# A nanobody against a RecJ OB domain-containing protein

A cysteine, the only one in the target sequence, sits on a strand among charged side chains and an isoleucine, with a glutamate-bearing loop nearby. This is the site on a RecJ OB domain-containing protein from unclassified Candidatus Omnitrophota. All structures and outcomes here are computed predictions, and real binding may differ.

Target sequence: MEITDFLLSDYASVDNNGKFTLVGAGFTEIAAKQLPFVHPIMYIFIRLGVTQQDIGQNRLEFLIIGEKGQIFRAEMNVTVKGHSQRLKYIPITSQILNLKFNYPGEYDIELRINGKIHKCQTLSIKQILNKKT

Starting nanobody: QVQLVESGGGLVQAGGSLRLSCAASGYTSGISRTGWFRQAPGKEREGVAAMIHRVGGTLYADSVKGRFTISRDKGKNTVYLQMDSLKPEDTATYYCAAFVRVGGGYKEIHWGQGTQVTVSS

Structure prediction before any mutation:
């Protein structure tokens, strides 16, 4: 099983035909006027490349680990269906509501599949310091 | 390329201590975090401790907090795990992992081959 896409977005959806829609995707930083800061809504979008060996239930974990500790964890089960020996692609979205950032700095968004760390996307939180002159 | 070599594993009695080392070579300037993970037979690999190199921050799993200490020697590109008050449940293969910046906001994880720690009762 491999991760072919791993993005943050303002909005993500997957329709019944497996087509996905992303709005405001690919950001790697958020600027905030003050900390602590609550980000109302964002989406994690991933696309899994799967084969017959991945058929069944797969446990996904999303962890967000800042420089002072973990700030978020979510878990989902993804059932891989099908009988083809060809590589298949499965788009997956996860919504994050009201994520609180207490500190500026780097935050690693880790994707784990069945306990194994596959990929990490970094999100930078910056404080706007525009009150100089 | 990043290459990692773990050392310092062995057999120790409960209540004893060991110090693990993870020496990095190659593209070491791209390493943003070095972590210690462990895997017991029949279990998933779990995070134990991490060094956040940018700020010198340290992270620990609750199960080892107060007993294990992660540290580093920047001059030798080496990260250490001091393990004190060891328990039989700490028995596992211990792996170091480097989280390496690869552009586009992504990091790749590079693993060592592991070192065995066995804690007897």
């Amino acid at each position: 099983m491999e991760i072919t896409d791993f993005l943050l977005s303002d909005y993500a959806s997957v329709d019944n035909n497996g087509k996905f829609t992303l709005v405001g995707a690919g950001f790697t930083e958020i600027a905030a006027k003050q900390l602590p800061f609550v980000h109302p809504i964002m989406y994690i979008f991933i696309r899994l490349g799967v084969t017959q060996q991945d058929i069944g239930q797969n446990r996904l974990e999303f962890l967000i680990i800042g420089e002072k500790g973990q700030i978020f964890r979510a878990e989902m089960n993804v059932t891989v269906k099908g009988h083809s020996q060809r590589l298949k692609y499965i788009p997956i979205t996860s919504q994050i509501l009201n994520l609180k950032f207490n500190y500026p700095g780097e935050y690693d968004i880790e994707l784990r599949i069945n306990g194994k760390i596959h990929k990490c996307q970094t999100l930078s939180i910056k404080q706007i310091l525009n009150k100089k002159t | 390329q990043v290459q990692l070599v773990e050392s310092g594993g062995g057999l120790v009695q409960a209540g004893g201590s060991l110090r693990l080392s993870c020496a990095a070579s190659g593209y070491t300037s791209g390493i943003s975090r070095t972590g210690w993970f462990r895997q017991a037979p029949g279990k998933e690999r779990e995070g134990v401790a991490a060094m956040i190199h940018r700020v010198g921050g340290t992270l620990y799993a609750d199960s080892v907090k107060g007993r294990f200490t992660i540290s580093r020697d920047k001059g030798k590109n080496t990260v250490y795990l001091q393990m004190d008050s060891l328990k039989p449940e700490d028995t596992a293969t211990y792996y170091c992992a480097a989280f390496v910046r690869v552009g586009g906001g992504y990091k790749e994880i590079h693993w060592g081959q592991g070192t065995q720690v066995t804690v007897s009762s």

Residues are numbered sequentially along each chain, without an antibody numbering scheme. The nanobody's CDR3 loop forms backbone hydrogen bonds with target Cys120 and Thr122, while its CDR2 meets target Glu67 and Lys68. Binder Arg33, Arg101 and Lys107 form salt bridges with an acidic patch made of target Glu106, Asp108 and Glu110.

Each candidate is built from the best design so far and compared with it. All replacements are in the binder.

## Val55Thr and Gly57Tyr

In CDR2, Val55 rests against target Glu67, and Gly57 has no steady contact. With both replaced, predicted affinity decreases sharply. No reliable bound structure emerges, so contacts cannot explain the loss, and the starting design stays.

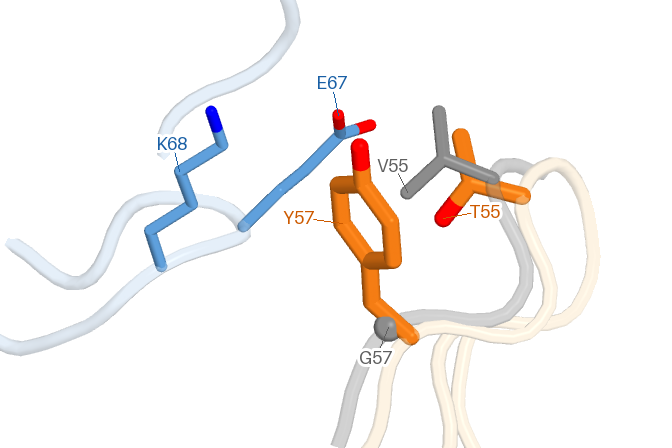
Val55Thr and Gly57Tyr near target Glu67 and Lys68, with old side chains gray, new ones orange and target residues blue. The close-ups each come from a single predicted structure, whose polar contacts are dashed; the discussion ignores those that don't recur across predictions.

## Arg33His and Val55Asp

Arg33, in CDR1, forms salt bridges with target Asp108 and Glu110, while Val55 touches target Glu67. The result is a large decrease in predicted affinity, with no dependable placement. Histidine is shorter than arginine and mostly neutral, and aspartate brings negative charge toward a glutamate, so either could be responsible.

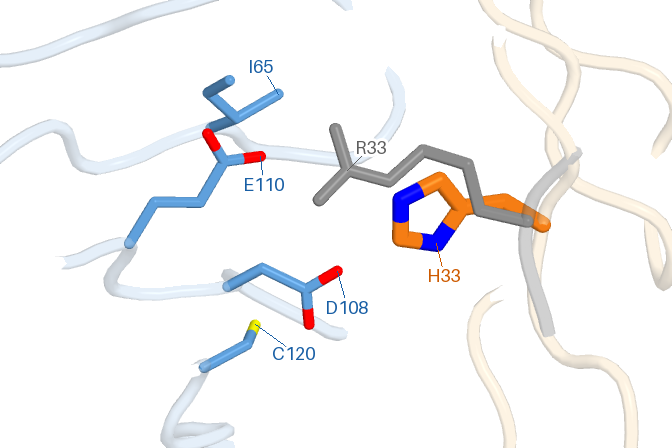
Arg33His, overlaid on the earlier pose, with target Ile65, Asp108, Glu110 and Cys120.

## Phe99Thr and Gly105Phe

In CDR3, Phe99 lies against target Ile117, and Gly105 shares a backbone hydrogen bond with target Thr122. Predicted affinity decreases steeply, leaving the complex uncertain. Threonine offers less hydrophobic surface, and a ring at 105 might crowd the backbone pairing.

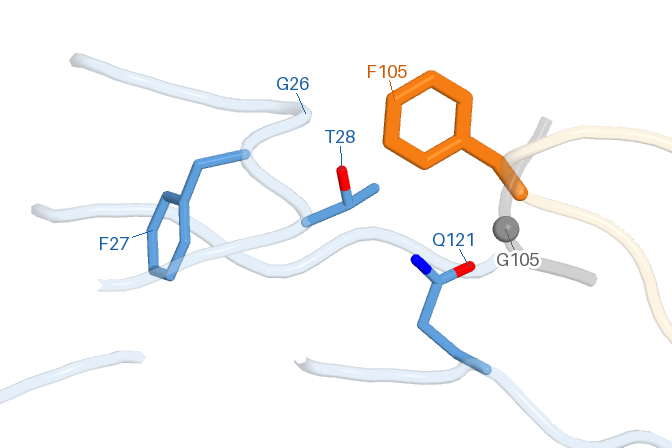
Gly105Phe, overlaid on the earlier pose, with target Gly26, Phe27, Thr28 and Gln121.

## Val55Thr, Gly57Tyr and Phe99Ile

The earlier CDR2 pair returns, now with a replacement for Phe99, which contacts target Ile117. Predicted affinity increases, and all three are carried forward.

Thr55 hydrogen-bonds to the backbone of target Glu67. Tyr57 bonds to the backbone of target Lys68 and lies against Lys68 and Gly69, while Ile99 rests on target Cys120. Elsewhere, binder Phe37 gains contact with target Arg112, and binder Tyr106 loses target Lys119. Binder Arg33 and Arg45 also come near like charges, target Arg112 and Lys116 respectively.

Only Phe99Ile separates this from the first candidate, so it makes the difference in this background. A smaller but still hydrophobic side chain may let the nanobody settle where CDR2 can engage.

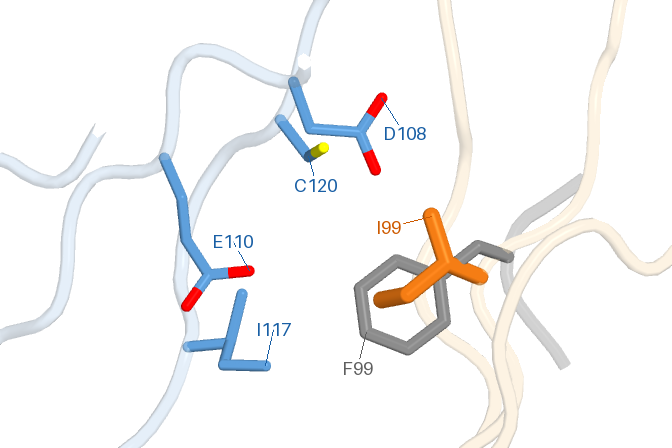
Phe99Ile with target Asp108, Glu110, Ile117 and Cys120.

## Arg54Lys and Tyr106Asn

Arg54 lies against target Glu67 and forms a salt bridge with it, whereas Tyr106 now only grazes target Cys120. This candidate brings an increase in predicted affinity and becomes the best design so far.

Lys54 preserves both interactions, and Asn106 brushes target Cys120 and Gln121. Binder Thr55 adds packing against target Glu67, while Tyr57 loses its hydrogen bond. These modest shifts do not clearly explain the gain or single out either replacement.

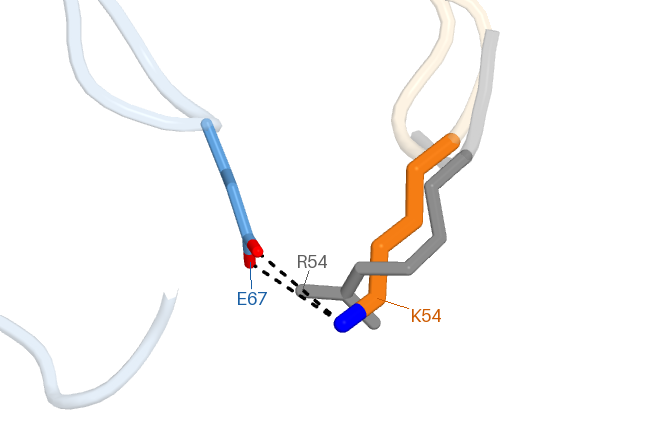
Arg54Lys beside target Glu67.

## Tyr57Arg and Ile109Gln

Tyr57 covers target Lys68 and Gly69, and Ile109, in CDR3, rests on target Ile117 and Lys119. Predicted affinity decreases greatly, and no trustworthy arrangement is found. Arginine could repel Lys68, while polar glutamine probably suits Ile117 less well than a hydrocarbon does.

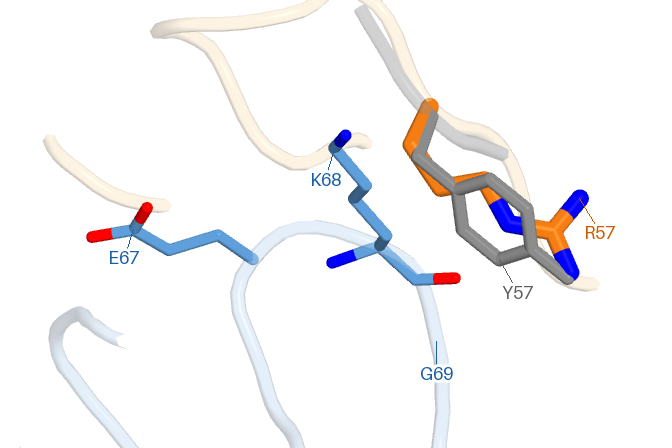
Tyr57Arg, overlaid on the earlier pose, with target Glu67, Lys68 and Gly69.

## Asn106Arg and Ile109Leu

Asn106 makes only glancing contact with target Cys120 and Gln121, and Ile109 leans on target Ile117 and Lys119. A large decrease in predicted affinity follows, without a credible bound structure. Arginine may add unwelcome charge near Lys119. Leucine stays hydrophobic but branches farther from the backbone, which could alter the fit.

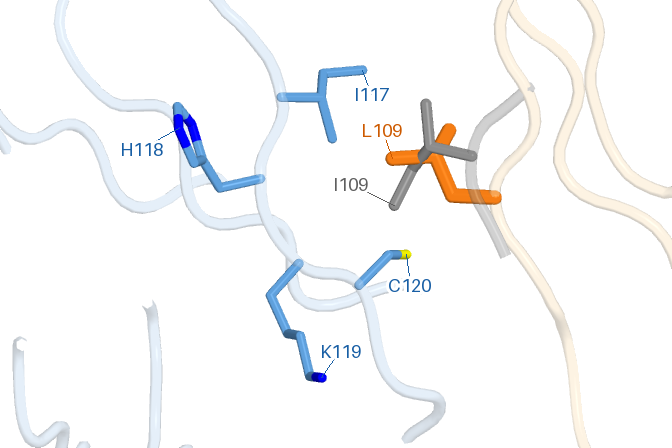
Ile109Leu with target Ile117, His118, Lys119 and Cys120.

## Thr55Asn, Asn106Gly and Ile109Ser

Thr55 touches target Glu67 and bonds to its backbone, Asn106 skims target Cys120 and Gln121, and Ile109 meets target Ile117 and Lys119. Together, the replacements decrease predicted affinity sharply and leave the placement unresolved. Serine gives up hydrophobic surface, glycine may loosen CDR3, and asparagine may not reproduce threonine's geometry.

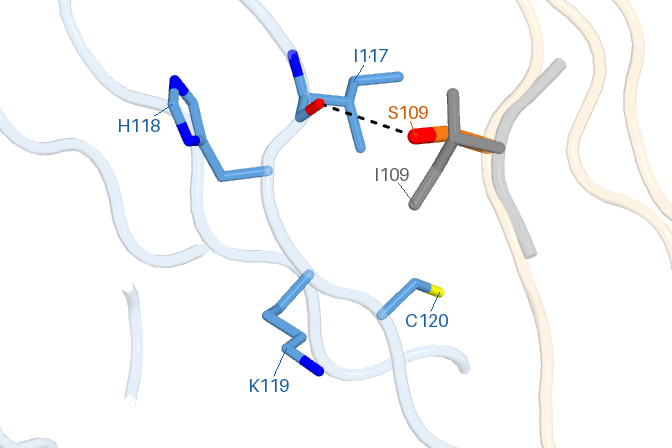
Ile109Ser with target Ile117, His118, Lys119 and Cys120.

## Thr55Pro, Arg101Trp and Gly105Asp

Thr55 bonds to the backbone of target Glu67, Arg101 forms a salt bridge with target Glu106, and Gly105 pairs with the backbone of target Thr122. Predicted affinity decreases heavily, with no convincing complex. Proline cannot donate a hydrogen bond, tryptophan cannot form a salt bridge, and aspartate adds negative charge near the acidic patch. Any of these could contribute.

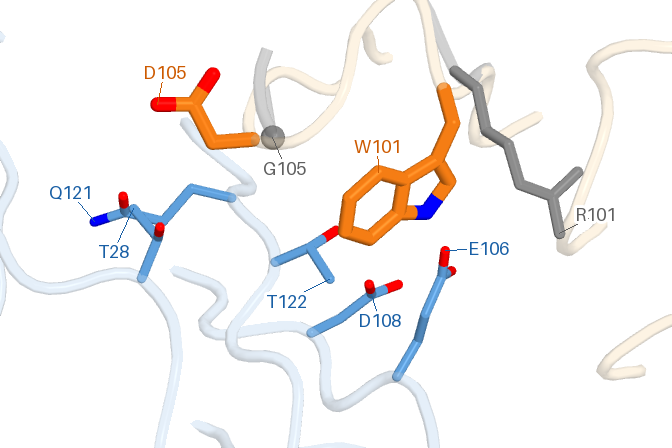
Arg101Trp and Gly105Asp, overlaid on the earlier pose, with target Thr28, Glu106, Asp108, Gln121 and Thr122.

## Thr55Ala, Tyr57Phe and Lys107Asp

Thr55 and Tyr57 contact the target's Glu67–Gly69 stretch. Lys107 forms salt bridges with target Glu106 and Asp108 and pairs with the backbone of target Cys120. Here predicted affinity decreases by a wide margin, and the binding position is uncertain. Charge reversal at 107 is the natural suspect, since it would turn attraction into repulsion, but both CDR2 replacements also remove hydroxyl groups.

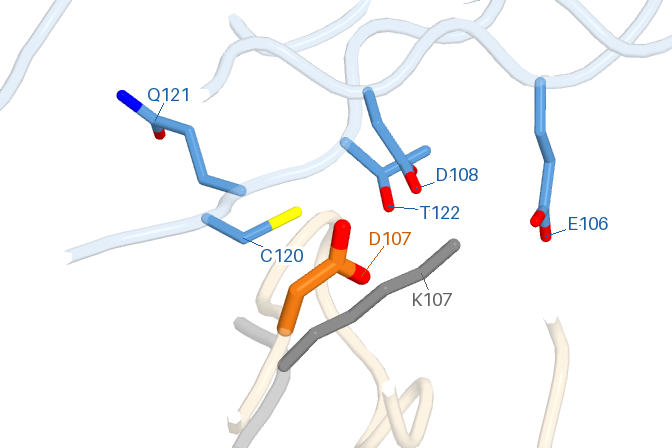
Lys107Asp, overlaid on the earlier pose, with target Glu106, Asp108, Cys120, Gln121 and Thr122.

## Arg101Tyr and Gly105Asn

Arg101 offsets the charge of target Glu106, and Gly105 hydrogen-bonds to target Thr122 through its backbone. The pair produces a steep decrease in predicted affinity and no reliable structure. Losing the salt bridge is a plausible cause, although this candidate alone cannot separate the replacements.

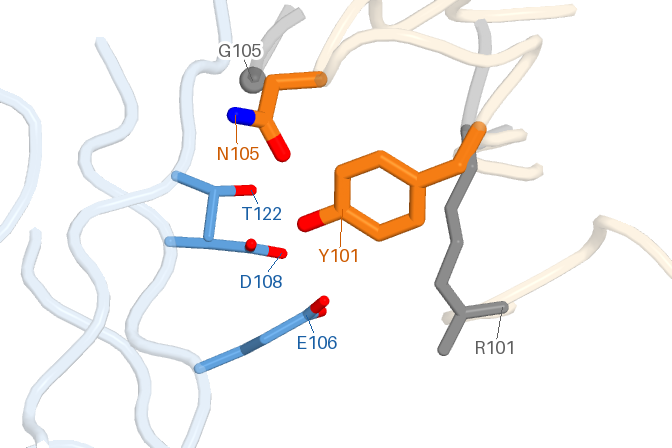
Arg101Tyr and Gly105Asn, overlaid on the earlier pose, with target Glu106, Asp108 and Thr122.

## Lys54Asn and Tyr57Gln

Lys54 forms a salt bridge with target Glu67, and Tyr57 lies over target Lys68 and Gly69. Predicted affinity decreases strongly, and the nanobody cannot be placed with confidence. Neutral amides supply neither a positive charge nor a broad ring, so CDR2 may lose its hold on this loop.

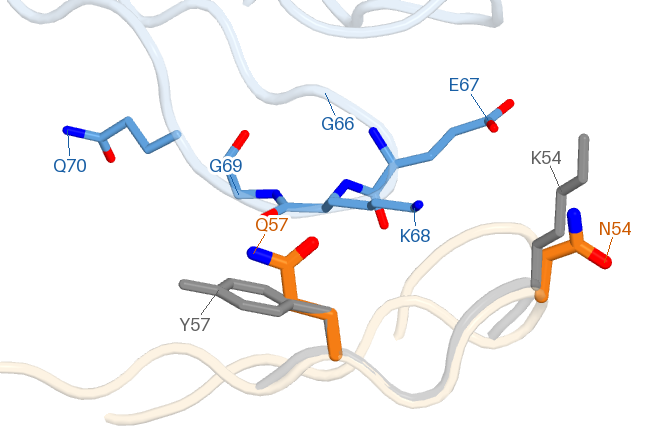
Lys54Asn and Tyr57Gln, overlaid on the earlier pose, with target Gly66, Glu67, Lys68, Gly69 and Gln70.

## Thr55Lys and Leu59Ile

Thr55 sits against target Glu67 and bonds to its backbone, while Leu59 lightly touches target Ile65 and Gln70. Predicted affinity decreases, though less severely than with the previous candidate.

Lys55 only grazes target Glu67, and Ile59 brushes target Ile65 and Gly69. Binder Tyr57 trades contact with target Gly69 for Glu67. Lysine loses threonine's hydrogen bond without gaining a salt bridge, which may explain the decline: a nearby opposite charge does not guarantee a pairing.

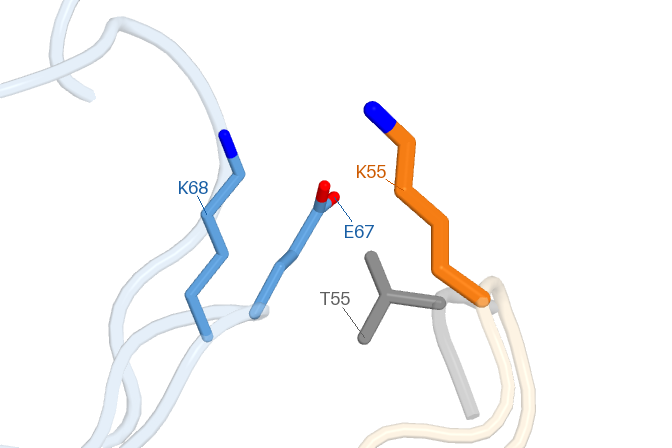
Thr55Lys beside target Glu67 and Lys68.

## Leu59Val and Asn106Leu

Both old residues are peripheral, with Leu59 skimming target Ile65 and Gln70, and Asn106 skimming target Cys120 and Gln121. The decrease in predicted affinity is large. Neither new side chain keeps a steady contact, but losing such faint interactions hardly explains so great a change.

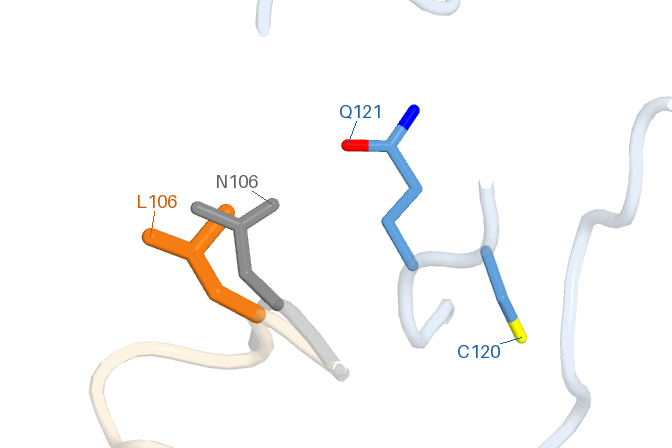
Asn106Leu near target Cys120 and Gln121.

## Ser32Thr and Gly105Asn

Ser32, in CDR1, has no steady target contact, and Gly105 pairs with the backbone of target Thr122. With this pair, predicted affinity increases, and both replacements are kept.

Asn105 retains the backbone bond and adds contact with target Thr28. Thr32 still has no steady partner, but neighboring Arg33 now rests on target Ile65. Either replacement could help, directly or by shaping a loop. Since Asn105 is accommodated here, Arg101Tyr becomes the likelier cause of the earlier loss when those two were combined.

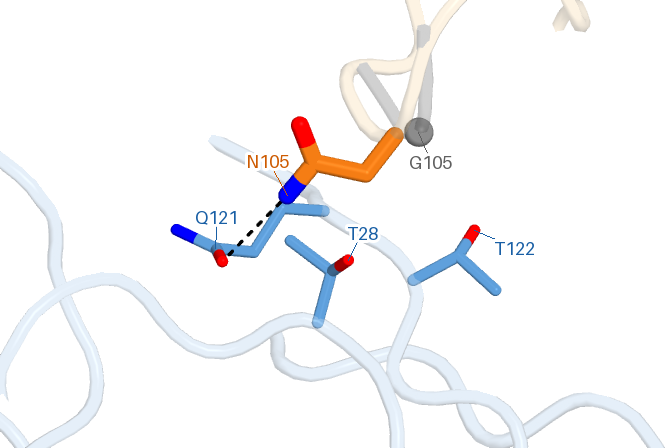
Gly105Asn with target Thr28, Gln121 and Thr122.

## Arg33Asn and Ile52Tyr

Arg33 touches target Ile65 and forms salt bridges with Asp108 and Glu110, despite lying near target Arg112. Ile52 rests on target Glu67. Predicted affinity decreases sharply, with no dependable complex. Asparagine lacks arginine's reach and charge, and tyrosine may crowd the target loop.

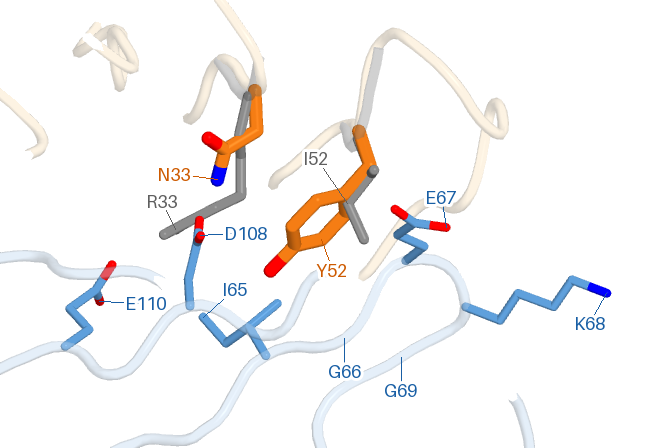
Arg33Asn and Ile52Tyr, overlaid on the earlier pose, with target Ile65, Gly66, Glu67, Lys68, Gly69, Asp108 and Glu110.

## Thr55Ser, Tyr57Phe and Ile109Leu

Thr55 and Tyr57 hold the target's Glu67–Gly69 stretch, and Ile109 contacts target Ile117 and Lys119. These conservative replacements bring a large decrease in predicted affinity, and the bound arrangement becomes uncertain. Exact shape may matter as much as chemical class, but the responsible position is unknown.

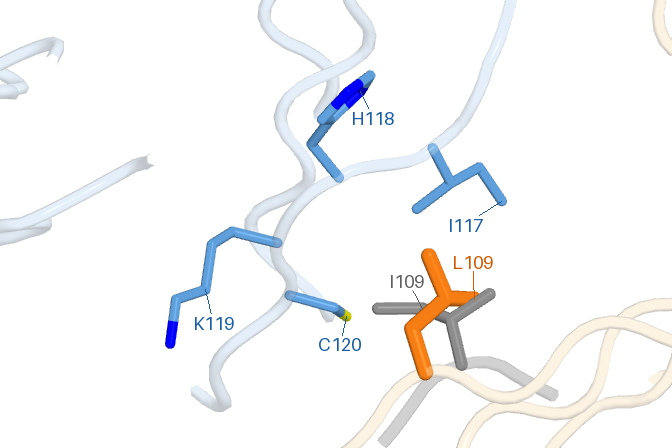
Ile109Leu with target Ile117, His118, Lys119 and Cys120.

## What this target wants from a binder

The best design overall carries Ser32Thr, Arg54Lys, Val55Thr, Gly57Tyr, Phe99Ile, Gly105Asn and Tyr106Asn. Its predicted affinity is far higher than the starting design's, and its interface is modelled with confidence.

Final nanobody: QVQLVESGGGLVQAGGSLRLSCAASGYTSGITRTGWFRQAPGKEREGVAAMIHKTGYTLYADSVKGRFTISRDKGKNTVYLQMDSLKPEDTATYYCAAIVRVGGNNKEIHWGQGTQVTVSS

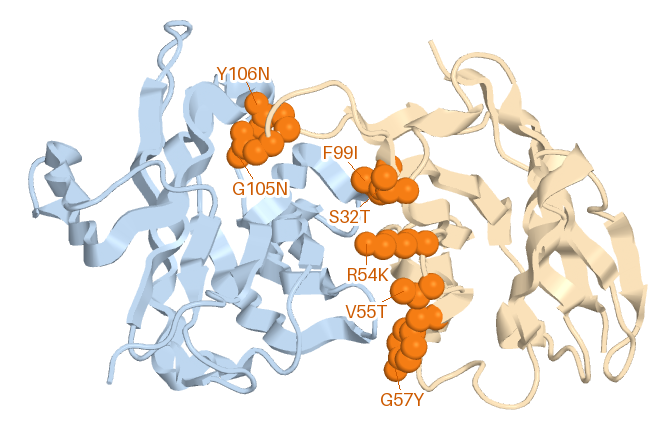
The whole final complex, with the target pale blue, the binder pale orange and side chains that differ from the start as orange spheres.

The predictions favor long, positive side chains at binder positions 33, 101 and 107, facing target Glu106, Asp108 and Glu110. They also favor a CDR3 that pairs its backbone with target Cys120 and Thr122, with small, polar asparagines at 105 and 106.

Hydrophobic packing comes from binder Ile99 on target Cys120 and binder Ile109 on target Ile117 and Lys119. Framework Phe37 and Trp111 also cover Ile117, and framework Glu44 forms a salt bridge with target Arg59. At the target's Glu67–Gly69 loop, the favored binder combination is Ile52 for packing, a positive charge at 54, a hydrogen-bonding threonine at 55 and a tyrosine ring at 57.

The predictions argue against removing or reversing the positive charges, placing an acid beside target Glu67, or disturbing Thr55, Tyr57 and Ile109, even conservatively. Because replacements came in groups, these preferences are best supported as a combination.